The target is a DUF982 domain-containing protein from an unclassified Rhizobium: MFVSSPVKIRSIAIRFDGSDRWHKAVSVTDLAELLLSRRWPRSSDDAMWRTALVACLASQRSEAKAGKARKAFIKAALRAALIVKADTRVH

The starting binder is a nanobody: QVQLVETGGGLVQPGGSLRLSCTASGFTFSNYWMHWVRQAPGKGLEWLSGISSDGSYTLYADSVKGRFTISRDNAKNTLYLQMNSLQPDDTAVYFCAKLGDIYLGDHYMWWGQGTQVTVSS

The two are predicted to dock like this:
Amino acid sequence: MFVSSPVKIRSIAIRFDGSDRWHKAVSVTDLAELLLSRRWPRSSDDAMWRTALVACLASQRSEAKAGKARKAFIKAALRAALIVKADTRVH
Amino acid sequence: QVQLVETGGGLVQPGGSLRLSCTASGFTFSNYWMHWVRQAPGKGLEWLSGISSDGSYTLYADSVKGRFTISRDNAKNTLYLQMNSLQPDDTAVYFCAKLGDIYLGDHYMWWGQGTQVTVSS
């Protein structure tokens, strides 16, 4: 049985509609888990959600791809009308 | 404890077919999306396909779309990958995978020991 260290991203926090709780993501695995959460709005654009999910899954072993996955996630979250707080500290 | 066991790999000629199986235990299989990933010699892990918890929704990487079919049998706790039109560059170790559960604080990707698929004349 194996686990792998998650590929890190600059953090993102989101809040689902009707919730006062923030969910923080620090890896592409966290992003994928949020997209697959039962709280992700079912009425959102399936194409943008699908693009984000595939990008997060495809970047599990590539830091170079993680930035694209992060951008795709933000677009999907905003399209789904979620509140997004992106931590921009980079280093 | 999450356990994933892949079987069904082997040697096959170009153009051939194989069906992989993954038996799952240590978690409620029917509650989670399941995925197939592979790792070719000298390369990183490549995500191939995912299937929703009830099996109603499937996703495929462009490299395998139209050739591979993911399915699951929740009564048997088993995930499947039907692979058709196999080519030499499909040669890899194939793993089934489960993402963690953010509500349980599990931020990892879990995968089995893998099964070898070799496509060669």

The site spans the target's helices around Glu33 and Leu57 and its N-terminal strand. The binder's CDR3 reaches both regions, while CDR1, CDR2 and framework residues cover the helices. Numbering runs sequentially along each chain, without an antibody scheme. Every structure and effect here is computed, and none is measured.

Binder Leu59 rests against target Arg50 and Leu53, and binder Gly100 hydrogen-bonds through its backbone to target Glu33. Before Leu59Trp with Gly100Lys goes on an order sheet, tell me: does it hurt binding? Yes, predicted binding suffers badly. The mutant has no reliable placement, so crowding by either larger side chain is only a guess.

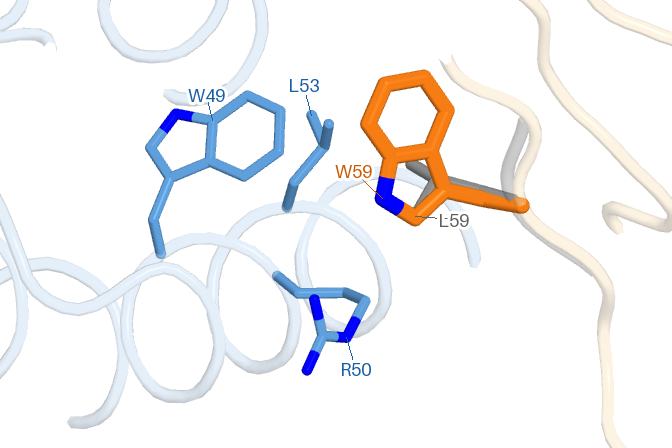
Leu59Trp on the earlier pose, near target Trp49, Arg50 and Leu53, with the old side chain gray, the new orange and the target blue. Throughout, dashed lines are the polar contacts of just the one model drawn; a bond that most other predictions lack is treated as absent in the text.

Binder Leu99 lies against target Ala32 and Glu33, beside that glycine's bond. Is Leu99Val with Gly100Glu deleterious? Yes, severely so in the prediction. No dependable pose emerges; an acid beside target Glu33 may be repelled, and valine may fall short.

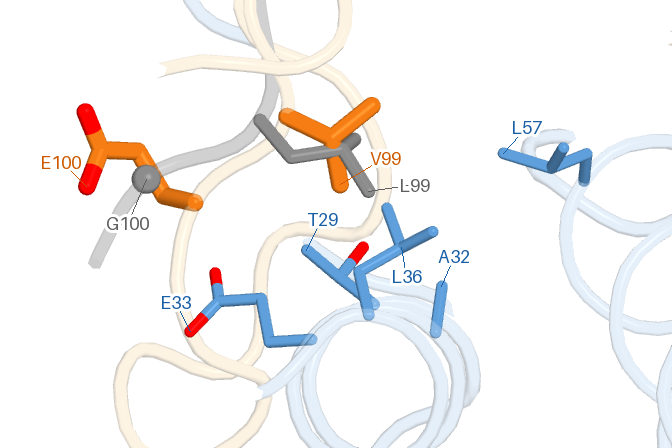
Leu99Val and Gly100Glu on the earlier pose, near target Ala32 and Glu33.

Like Leu99, binder Ile102 touches target Glu33, also bonding to it through the backbone and reaching target Leu34. How would you characterise the impact of Leu99Lys with Ile102His? The modelled bound state is greatly destabilised. Its geometry is uncertain, but both swaps put polar groups where hydrocarbon packed, which may be costly.

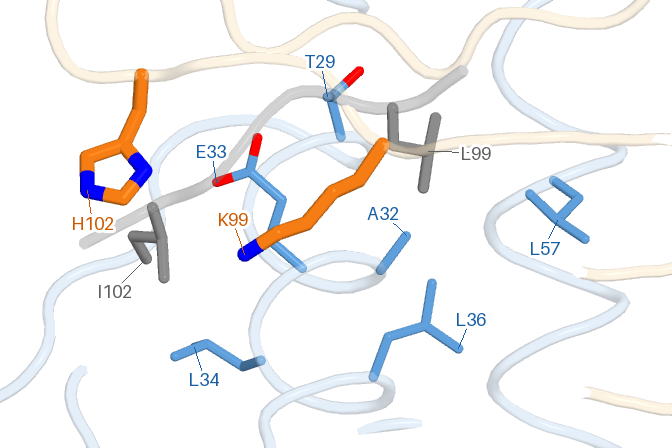
Leu99Lys and Ile102His beside target Ala32, Glu33 and Leu34.

Binder Asp101 only grazes target Glu33, while binder Leu59 meets target Arg50 and Leu53. How does Leu59Phe with Asp101Ile stack up against the working design, still our starting sequence? Far behind, by prediction. With no trustworthy pose, contacts cannot tell us why.

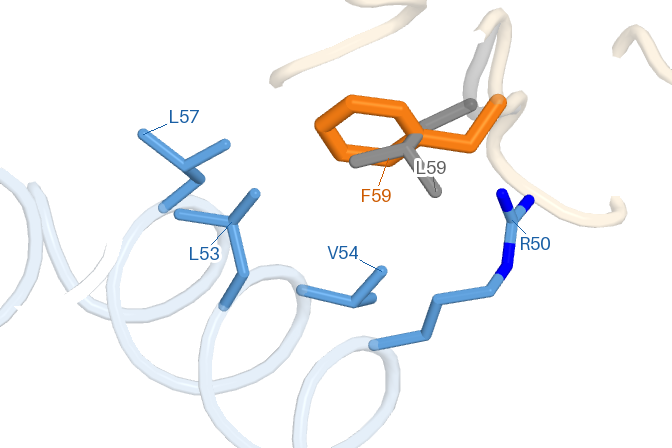
Leu59Phe beside target Arg50, Leu53 and Val54.

Binder Tyr103 touches target His23 and Arg39 and hydrogen-bonds to Ser37, while binder Gly100 holds target Glu33. Does Gly100Tyr with Tyr103Trp hurt? Yes, predicted binding suffers. The new tyrosine bonds to target Asp30, but the tryptophan keeps only His23, and binder positions 100 and 102 lose their backbone bonds to Glu33. Added bulk may shift the loop.

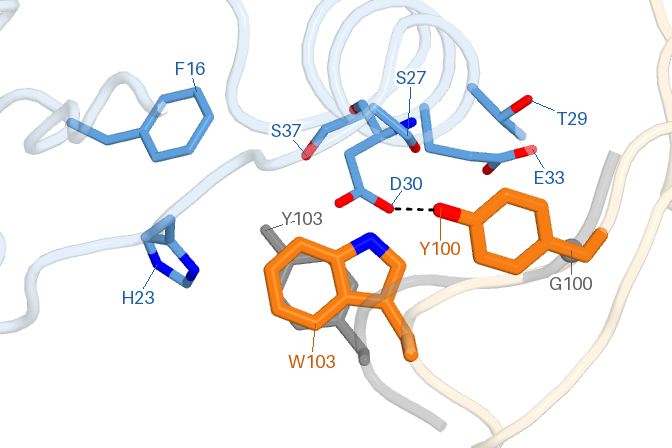
Gly100Tyr and Tyr103Trp with target His23, Asp30, Glu33 and Ser37.

Binder Trp33 covers target Leu36 and Trp49, and binder Tyr103 bonds to target Ser37. Is Trp33Leu with Tyr103His deleterious? Yes, the computed loss is large. The pose is unresolved, though shrinking the tryptophan plausibly uncovers a hydrophobic patch.

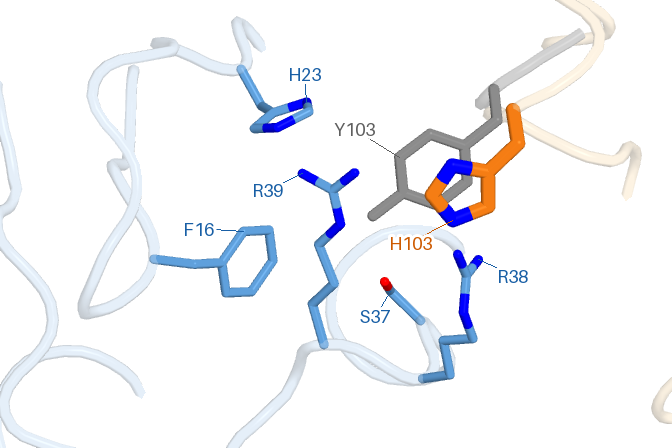
Tyr103His on the earlier pose, near target His23, Ser37 and Arg39.

In CDR2, Ser53 has no lasting contact, while Tyr57 leans on target Trp49 and bonds to Arg50. What does Ser53Arg with Tyr57Glu do to the bound state? It is stabilised in the model, and this becomes the working design. Binder Glu57 forms a salt bridge with target Arg42. Binder Arg53 bonds to the backbone of target Leu36 and lies along Arg38 despite their like charges. Either new link could explain the gain.

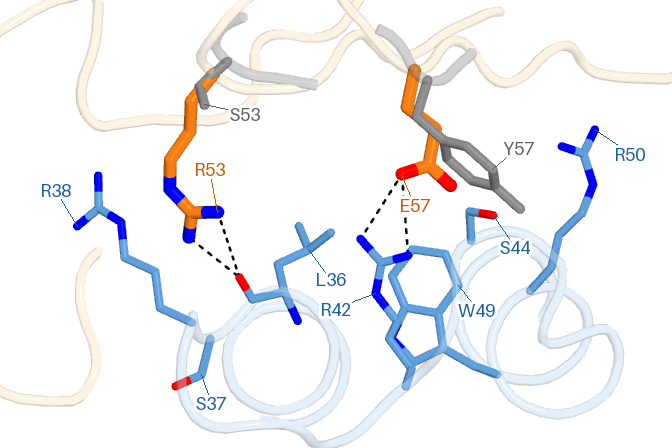
Ser53Arg and Tyr57Glu with target Leu36, Arg38 and Arg42.

Binder Asp101 now makes a backbone bond to target Glu33, and binder Tyr103 touches just target His23. How does Asp101Glu with Tyr103Ala compare with the working design? Ahead on predicted binding, so both swaps stay. The glutamate merely brushes target Glu33, the alanine grazes target Arg21, and binder Ile102 loses its backbone bond. The contacts do not explain this gain.

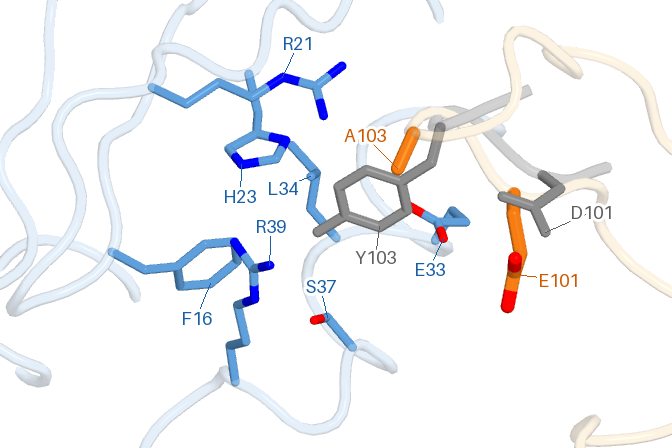
Asp101Glu and Tyr103Ala with target Arg21, His23 and Glu33.

Binder Trp110 sits on target Met1 and Val3, and binder Arg53 engages target Leu36 and Arg38. Before anyone orders Arg53Ser with Trp110Tyr, does it hurt? Yes, binding is expected to suffer. Serine finds no steady partner, tyrosine keeps only Val3, and binder Val2 also leaves Met1. Losses at either site could be responsible.

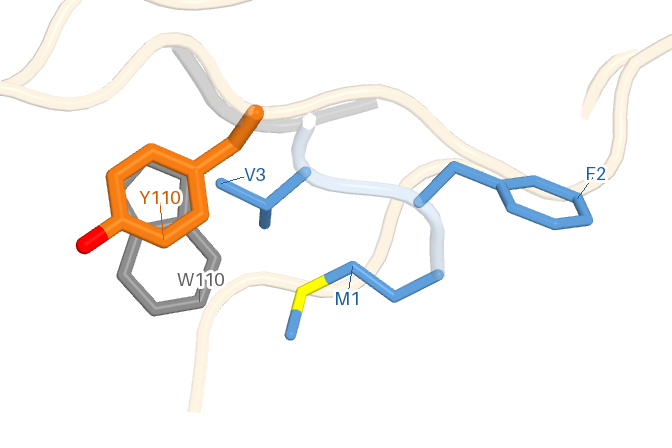
Trp110Tyr beside target Met1, Phe2 and Val3.

Is Leu99Gln with Trp110Lys deleterious, given that the leucine contacts target Ala32 and Glu33, and the tryptophan target Met1 and Val3? Yes, strongly, as modelled. Glutamine moves to target Leu36, lysine keeps only Met1, and binder His107 loses its bond to target Asp30. Polar side chains probably replace this packing poorly.

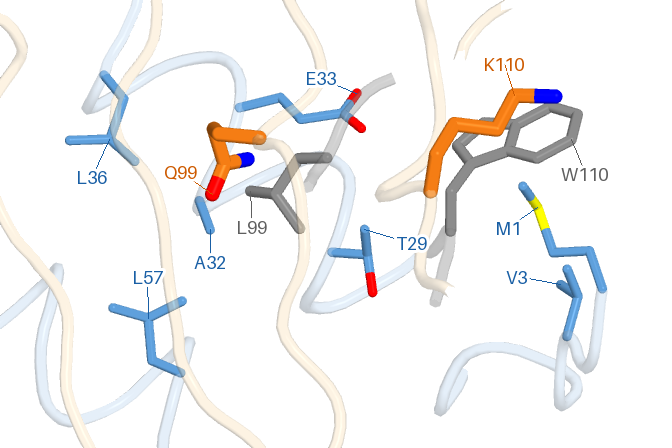
Leu99Gln and Trp110Lys with target Met1, Val3, Ala32 and Leu36.

Binder Ile102 lies against target Asp30, Glu33 and Leu34, while binder Ala103 scarcely reaches target Arg21. How would you characterise Ile102Tyr with Ala103Tyr? The predicted bound state is stabilised, and we carry both forward. Binder Tyr102 adds contacts with target His23 and Lys24, bonds to the Lys24 backbone and, like binder Gly100, regains a backbone bond to Glu33. The restored Tyr103 spans target His23, Leu34, Ser37 and Arg39. Broad rings with polar tips seem to suit this mixed surface, though neither swap is tested alone.

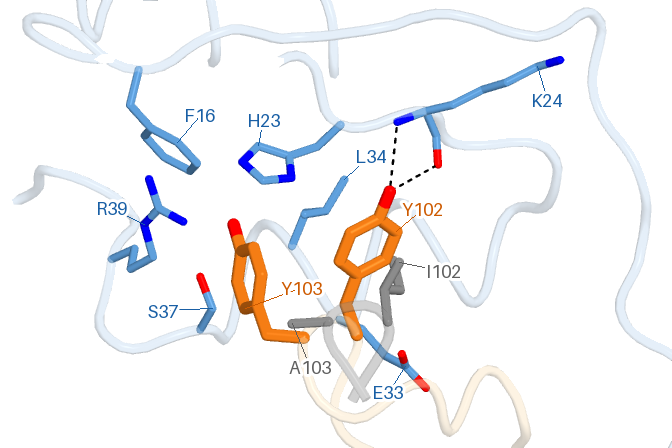
Ile102Tyr and Ala103Tyr with target His23, Lys24, Leu34 and Arg39.

Binder His107 hydrogen-bonds to target Asp30, and binder Trp110 covers target Met1 and Val3. Where does His107Tyr with Trp110Phe stand against the working design? Far behind in computed binding. Phenylalanine keeps both partners, but tyrosine meets target Asp30 and Glu33 without the bond, and binder Tyr102 loses target His23 and Lys24. The loop may have been pushed out of place.

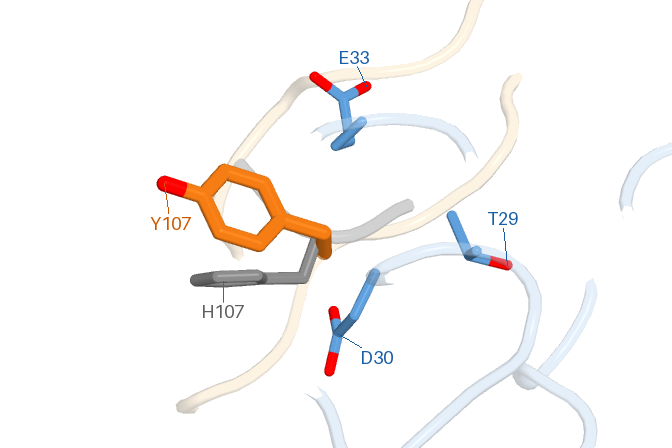
His107Tyr beside target Thr29, Asp30 and Glu33.

Tyr103Ser with Trp110Ile replaces the rings lying on target His23 and Met1, respectively. Does that hurt binding? Yes, the predicted damage is large. The binder has no convincing placement. Since alanine at 103 was tolerated earlier, losing Trp110 is the likelier cause, although Tyr103 may matter more beside Tyr102.

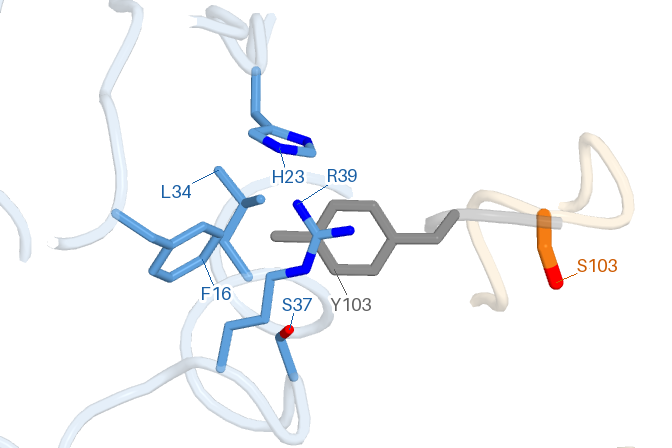
Tyr103Ser beside target His23, Leu34, Ser37 and Arg39.

Binder Tyr102 and Tyr103 share the patch around target His23 and Leu34. Is Tyr102His with Tyr103Glu deleterious? Yes, heavily, according to the model. Neither replacement holds a contact, and binder Gly100 loses its bond to target Glu33. The loop tip appears to lift away, perhaps through lost packing and repulsion between acids.

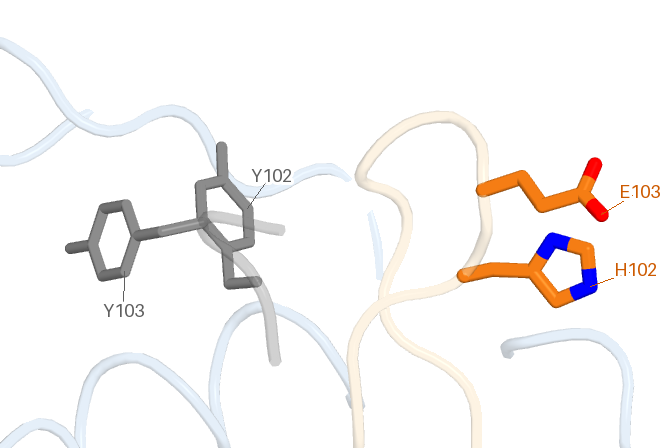
Tyr102His and Tyr103Glu, with the old binder laid onto the new pose and no target residue near enough to draw.

Binder Arg53 bonds to the backbone of target Leu36, and binder His107 to target Asp30. What is the impact of Arg53Glu with His107Leu? The computed bound state is sharply destabilised. Glutamate finds no stable partner, even with target Arg38 in the area, and leucine rests on target Thr29 and Glu33. The lost hydrogen bonds probably contribute.

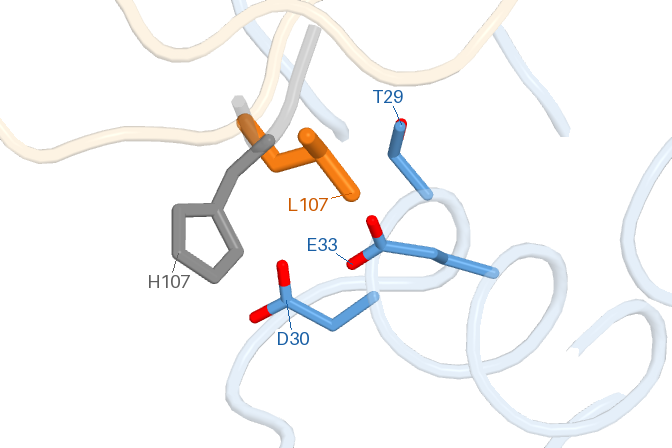
His107Leu beside target Thr29, Asp30 and Glu33.

Binder Asp106 sits near the like charge of target Glu33, and binder Tyr108 contacts target Val3 and Pro6. How does Asp106Tyr with Tyr108Trp stack up? Far behind the working design, by prediction. Both new rings only skim the target, and binder Tyr102 loses its hold on target His23 and Glu33. Poorer fit seems to outweigh any relief of repulsion.

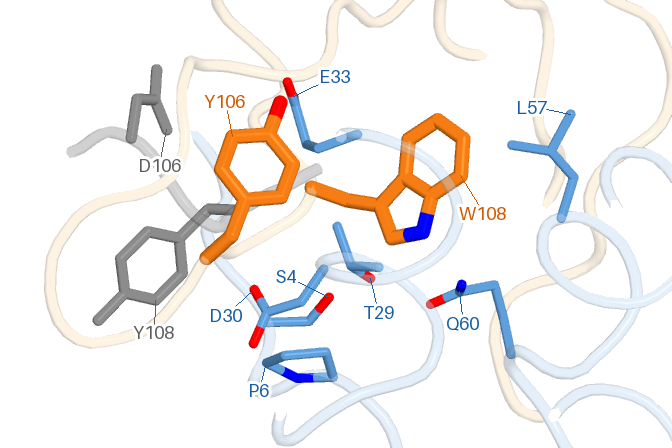
Asp106Tyr and Tyr108Trp with target Ser4, Pro6, Thr29 and Asp30.

The best design overall carries Ser53Arg, Tyr57Glu, Asp101Glu and Ile102Tyr, has a confidently modelled interface, and is predicted to bind far better than the start: QVQLVETGGGLVQPGGSLRLSCTASGFTFSNYWMHWVRQAPGKGLEWLSGISRDGSETLYADSVKGRFTISRDNAKNTLYLQMNSLQPDDTAVYFCAKLGEYYLGDHYMWWGQGTQVTVSS

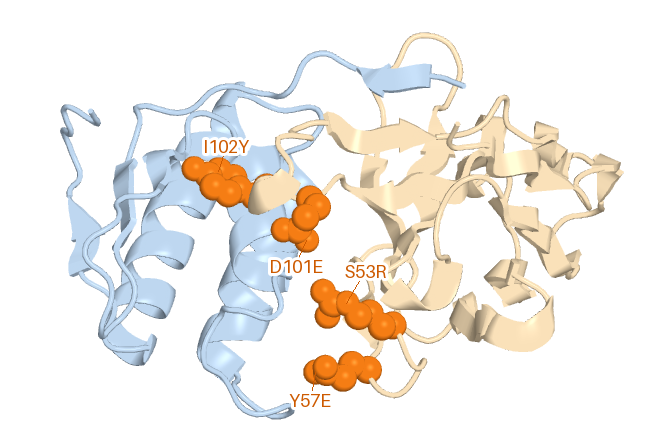
The final complex, with the target pale blue, the binder pale orange and side chains that differ from the start as orange spheres.

So what does this target want? The predictions favor a CDR3 whose backbone bonds to target Glu33, with leucine at binder position 99, glycine at 100, tyrosines at 102 and 103 over target His23 and Leu34, and histidine at 107 bonding to target Asp30. Position 103 also tolerates alanine in one setting. In CDR2 they favor arginine at 53 for the target's backbone, glutamate at 57 for target Arg42, and leucine at 59.

Binder Trp33 and Trp47 cover hydrophobic parts of the helices, while binder Tyr108, Trp110 and Trp111 hold the target's N-terminal strand, although Trp47 and Trp111 are never varied. Because the swaps come in pairs, blame for any single one is tentative. Still, the predictions argue against enlarging binder positions 59 or 100, putting polar residues at 99 or histidine at 102, adding bulk at 106 to 108, and shrinking Trp33 or Trp110.